Student: The target is a DinB family protein from Flavobacteriaceae, with this sequence: MKKTTIKGYFILLFALSFNFSQAQVKKENLLQAWDNMTKMVVGTAKAMPAEHYSFKPMQELRDFAEQMSHTSGANYLFASVVKLETPDPNPVTDTKVKKEVIKQMENSFVFIQSGIEKLSTEDLVEEIEFFGNKMSRLQGILIMTSHLQREHGKSIIYARLNGVTPAKSGGW
The binder is an antibody Fv, a heavy-chain and a light-chain variable domain, and it starts here: VH: EVQLVESGGGLVQPGGSLRLSCAASGFSLSEFAIHWVRQAPGKGLEWVAYIDLEIGMTSYADSVKGRFTISADTSKNTAYLQMNSLRAEDTAVYYCARIHVWSNSGNNYWGQGTLVTVSS VL: DIQMTQSPSSLSASVGDRVTITCRASQSISDYLAWYQQKPGKAPKLLIYSASSLKSGVPSRFSGSRSGTDFTLTISSLQPEDFATYYCQQGYEVSLTFGQGTKVEIK
Where do they meet?

Tutor: On a surface of the target built from helices, a short strand region and loops. Numbers run sequentially along each chain. Heavy-chain E31 forms salt bridges with the target's R62 and K154, and E54 reaches H147 and K154. Heavy-chain W102 packs among Y76, L77, S80, T86 and P87, while I55 and M57 cover F78, F130 and F131. The light chain borders the loop around P87, D88, P89 and N90. Everything here, structures and binding effects alike, is computed; nothing has been measured in a laboratory, so whether any design really binds is unknown.

Student: With the starting design as the incumbent, take light-chain Y92 in CDR-L3. It hydrogen-bonds to the target's S80 and packs on T86. What does Y92R do?

Tutor: It is predicted to leave binding about the same, so the incumbent stays. R92 keeps the hydrogen bond to S80 but loses the packing on T86. Arginine is also long and polar, which may be why the swap is tolerated.

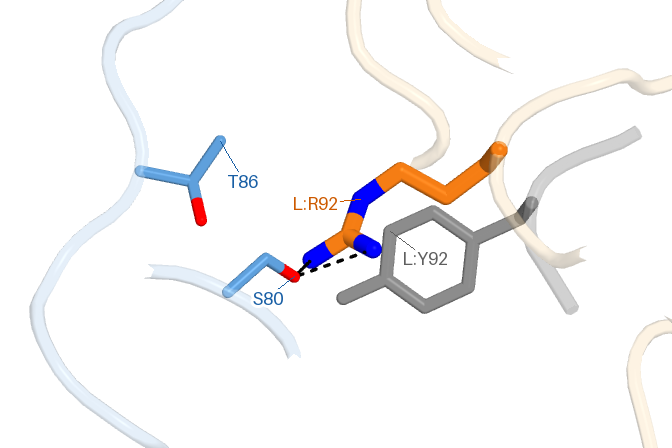
Light-chain Y92R beside the target's S80 and T86, with the old side chain in gray, the new one in orange and the target's residues in blue. Only one of the repeated predictions is pictured each time, with dashes for its possible hydrogen bonds; the discussion ignores those that don't recur across predictions.

Student: Next, heavy-chain E31 in CDR-H1, which packs on L61 as well as bridging R62 and K154. What if E31D keeps the negative charge on a shorter side chain?

Tutor: That edit is predicted to diminish binding, and the incumbent holds. D31 still pairs with K154, but the salt bridge with R62 and the packing on L61 are gone. Aspartate is probably too short to serve all three residues.

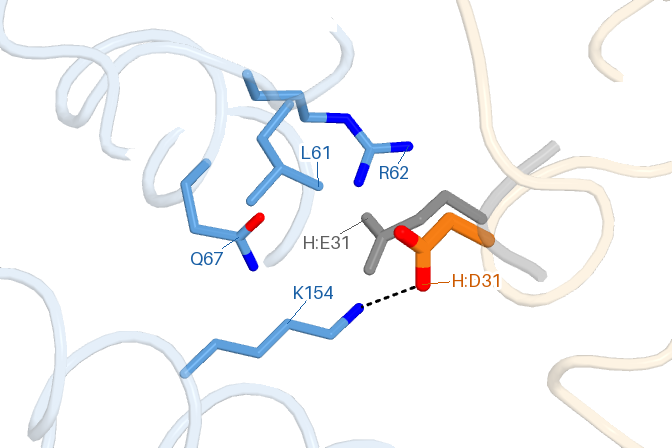
Heavy-chain E31D near the target's L61, R62, Q67 and K154.

Student: Now a candidate with two edits: heavy-chain N104R in CDR-H3 and light-chain Y92L. N104's side chain hydrogen-bonds to the backbone of the target's V92. How does the pair fare?

Tutor: Binding is predicted to diminish, so neither edit is carried forward. R104 loses the bond to V92 and only grazes D94. L92, which cannot hydrogen-bond through its side chain, loses the link to S80 and the packing on T86. Elsewhere, heavy-chain E31 loses its salt bridge with R62. The two edits come together, so the blame cannot be divided.

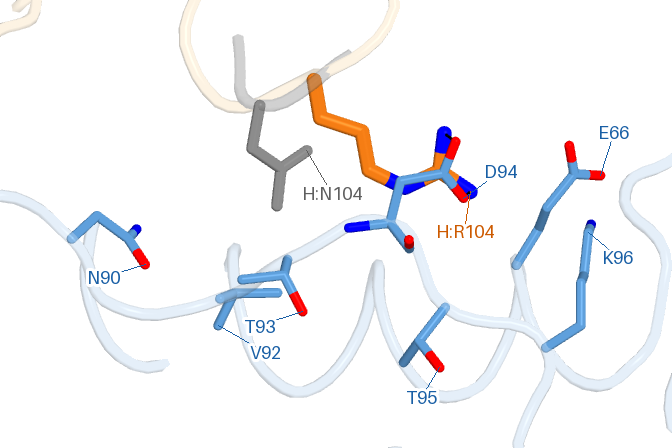
Heavy-chain N104R near the target's E66, N90, V92, T93, D94, T95 and K96.

Student: What about N104R combined with E31D, both on the heavy chain?

Tutor: This candidate, too, is predicted to diminish binding relative to the incumbent, which remains the starting design. R104 does hydrogen-bond to the backbone of V92 here. D31, however, keeps only K154, losing R62 and L61 just as E31D does alone. The shorter acid is a likely contributor, though this pairing doesn't isolate it.

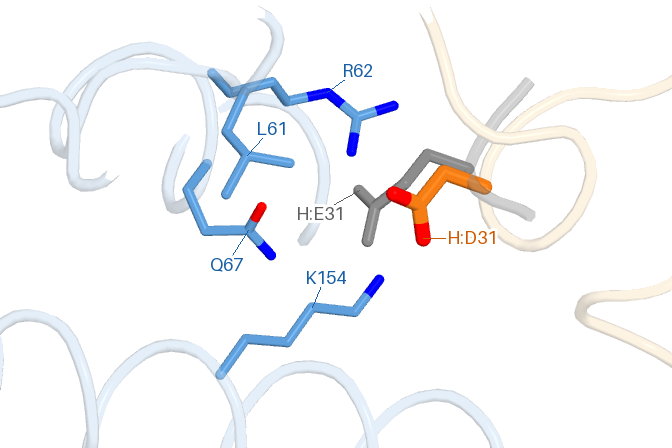
Heavy-chain E31D near the target's L61, R62, Q67 and K154, in the candidate that also carries N104R.

Student: Heavy-chain S103, next door in CDR-H3, has no steady contact with the target. Suppose S103E and N104R go in together?

Tutor: Binding is predicted to stay about level, and the incumbent is kept. E103 gains a salt bridge with R62 and a hydrogen bond to H70, and R104 reaches the backbones of N90 and V92. Against that, heavy-chain W102 no longer packs on P87, and light-chain S30 no longer packs on D88. Those losses may offset the new polar contacts.

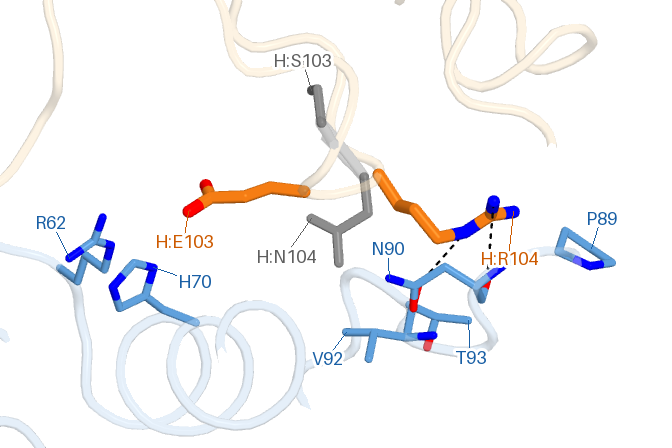
Heavy-chain S103E and N104R near the target's R62, H70, P89, N90, V92 and T93.

Student: Light-chain V94 in CDR-L3 packs on the target's F131. Does V94I, a slightly larger hydrophobic side chain, matter?

Tutor: On its own, hardly: predicted binding is about unchanged, and the edit isn't adopted. I94 packs on F131 just as V94 does, which fits one greasy side chain replacing another.

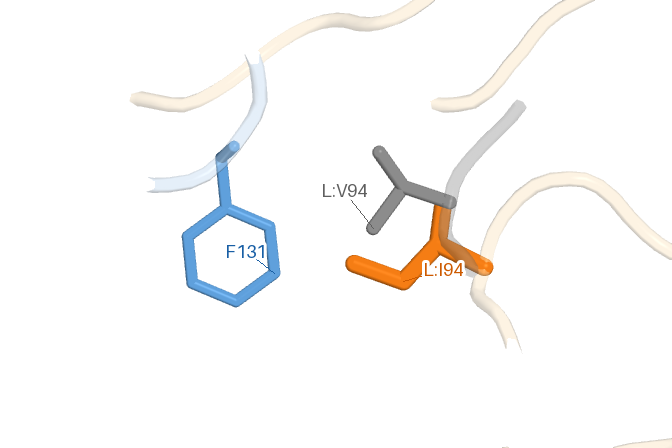
Light-chain V94I beside the target's F131.

Student: Heavy-chain N107, further along CDR-H3, makes no steady contact. Can N107R find a partner?

Tutor: It finds two, yet the prediction shows no clear change in binding, so the incumbent stands. R107 forms salt bridges with E66 and D94, but also sits close to K96, another positive charge. That repulsion may cancel some of the gain.

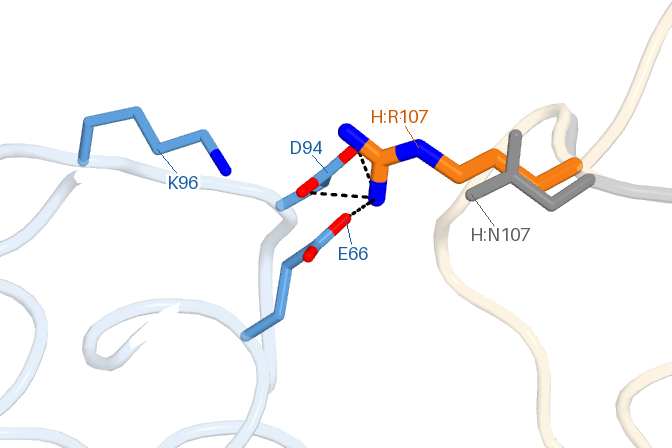
Heavy-chain N107R near the target's E66, D94 and K96.

Student: Then heavy-chain N108D, at another position without steady contact, together with light-chain D31N. D31 is in CDR-L1 and packs on P89. What happens?

Tutor: The pair is predicted to diminish binding, and both edits are dropped. N31 still packs on P89, and D108 still touches nothing steadily. The visible loss is elsewhere: heavy-chain W102 gives up its packing on Y76, S80 and P87. Why these edits would disturb it, the contacts don't say.

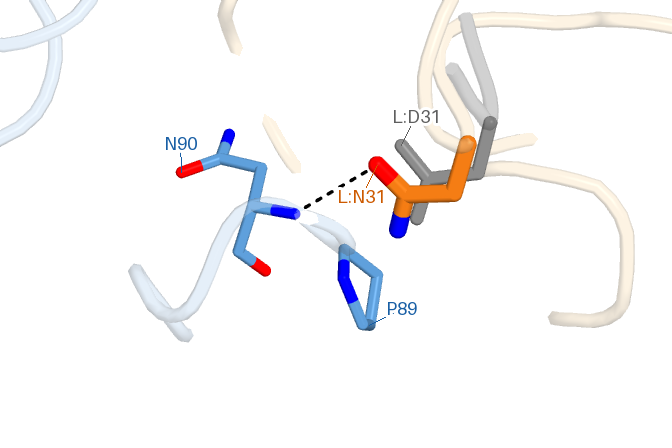
Light-chain D31N near the target's P89 and N90.

Student: Heavy-chain F32 in CDR-H1 packs on the target's R62. What does F32K do there?

Tutor: It is predicted to diminish binding greatly, so the incumbent is untouched. The modelled complex is too uncertain for its contacts to be read. A plausible reason is that lysine replaces an aromatic ring with a positive charge close to R62, which is also positive.

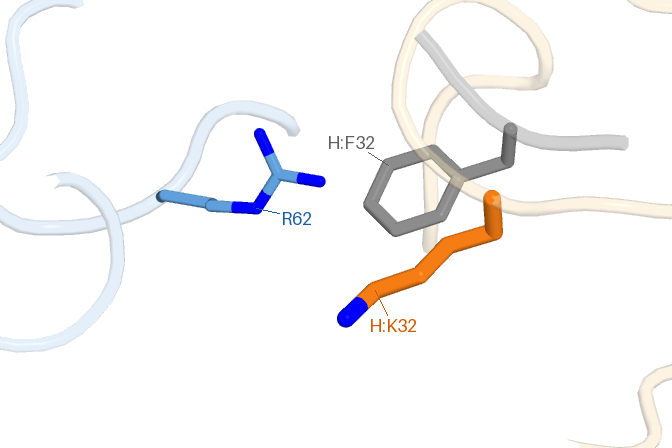
Heavy-chain F32K beside the target's R62.

Student: And E31K with S59G, both on the heavy chain? S59, in CDR-H2, only brushes F131 and G132.

Tutor: Again a large predicted drop in binding, and neither edit is kept. No reliable placement emerges, so there are no new contacts to compare. K31 would put a positive charge where E31 meets R62 and K154, so repulsion is a likely factor, but the share due to S59G is unknown.

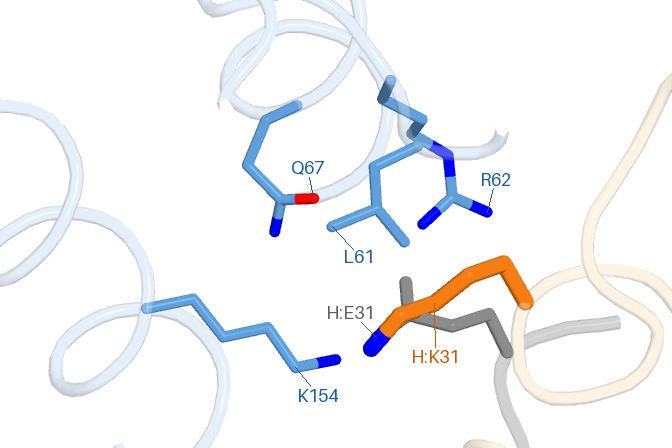
Heavy-chain E31K near the target's L61, R62, Q67 and K154.

Student: Back to heavy-chain position 103, with S103I and light-chain V94I in one candidate. What is predicted?

Tutor: The pair is predicted to boost binding, and it becomes the new incumbent. I103 packs on H70, G73 and V92, where S103 has no steady contact; I94 keeps its place on F131. Since V94I alone changes little, the added hydrophobic packing of I103 is the likelier source, though S103I is not tested alone.

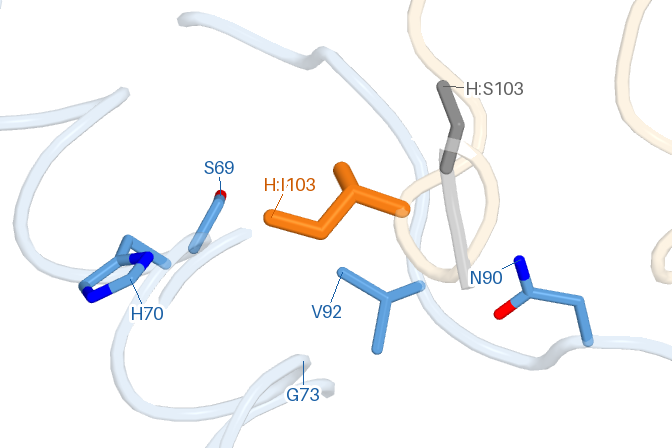
Heavy-chain S103I near the target's S69, H70, G73, N90 and V92, with the old binder laid onto the new pose.

Student: With I103 and I94 in place, N104 now packs on V92 and T93 and pairs through its backbone with V92 and D94. What does N104R do here, alone?

Tutor: N104R is predicted to boost binding further, so it joins the other two edits in the incumbent. R104 packs on N90 as well as V92 and T93, keeping the backbone pairing with V92 but not D94. I103 shifts too, adding T93 and D94 while losing G73. The longer side chain's extra reach probably helps.

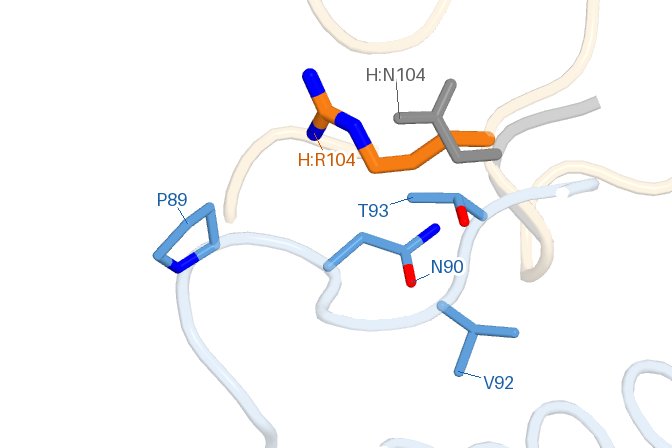
Heavy-chain N104R near the target's P89, N90, V92 and T93.

Student: Two hydroxyls go next: heavy-chain S105A in CDR-H3 and light-chain Y32F in CDR-L1. S105 packs on D94, Y32 on N90. Does the new incumbent tolerate that?

Tutor: Not according to the prediction: binding diminishes, and the incumbent keeps both originals. Yet A105 still packs on D94 and F32 on N90, so the listed contacts don't explain the drop or show which edit matters.

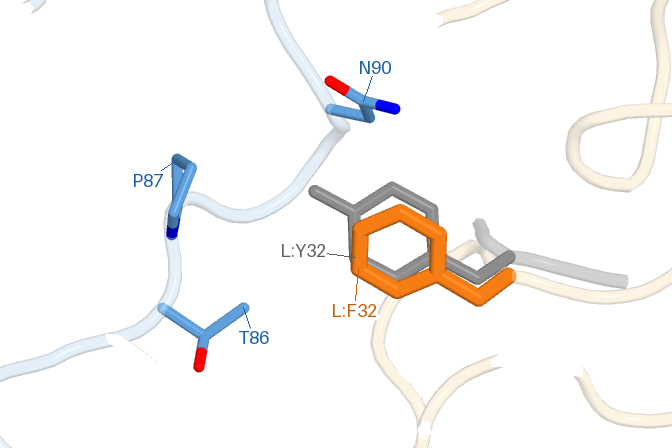
Light-chain Y32F near the target's T86, P87 and N90.

Student: Finally, R104M, which trades the charged side chain for a long, uncharged one?

Tutor: Binding is predicted to diminish, so R104 stays. M104 still packs on N90 and T93 but loses V92, and the backbone bond from heavy-chain V101 to N90 disappears. Length alone seems insufficient; arginine's positive charge may also suit this stretch near D94, although no salt bridge is seen.

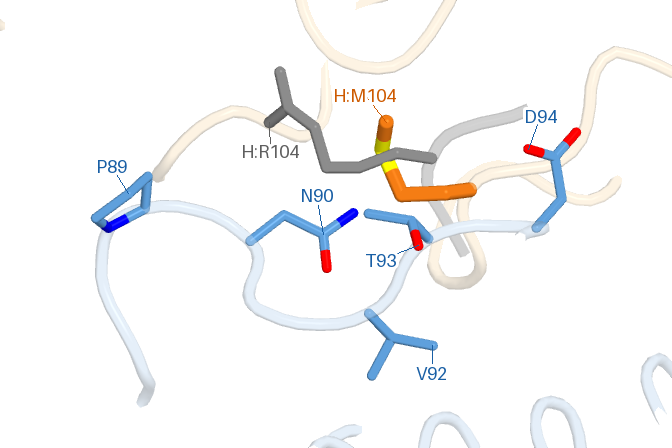
Heavy-chain R104M near the target's P89, N90, V92, T93 and D94.

Student: So which design stands at the end?

Tutor: The one carrying heavy-chain S103I and N104R with light-chain V94I, predicted to bind far better than the start: VH: EVQLVESGGGLVQPGGSLRLSCAASGFSLSEFAIHWVRQAPGKGLEWVAYIDLEIGMTSYADSVKGRFTISADTSKNTAYLQMNSLRAEDTAVYYCARIHVWIRSGNNYWGQGTLVTVSS VL: DIQMTQSPSSLSASVGDRVTITCRASQSISDYLAWYQQKPGKAPKLLIYSASSLKSGVPSRFSGSRSGTDFTLTISSLQPEDFATYYCQQGYEISLTFGQGTKVEIK

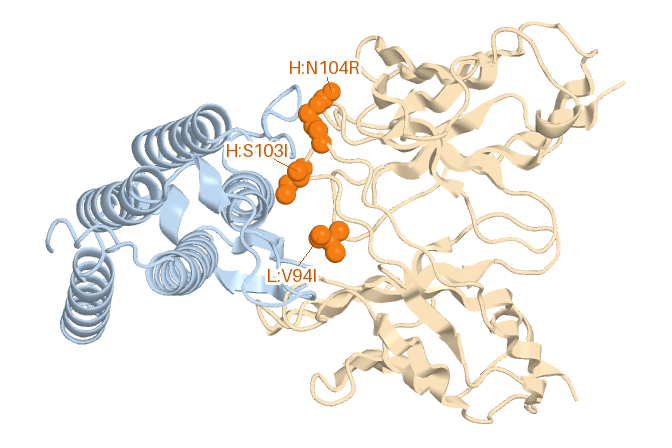
The whole final complex, with the target in pale blue, the binder in pale orange and the side chains that differ from the start as orange spheres.

Student: What, then, does this target want from a binder?

Tutor: The predictions favor a glutamate at heavy-chain 31, long enough to reach both R62 and K154; avoid shortening it, and be wary of a positive charge there. At heavy-chain 32 they favor the aromatic ring over lysine beside R62. Heavy-chain 103 seems to want a hydrophobic side chain against H70 and the V92 loop, though that rests on a paired edit. With I103 present, position 104 favors arginine over asparagine or methionine; in earlier pairings, N104R brings no predicted gain.

The light chain looks more forgiving in places. Position 94 accepts valine or isoleucine against F131, and 92 accepts tyrosine or arginine, while leucine there is doubtful, having been tried only alongside N104R. Heavy-chain W102, I55 and M57 supply much of the hydrophobic packing and E54 adds polar contacts; none of these is varied, so keeping them is the cautious choice. New contacts alone don't guarantee a gain, as N107R shows.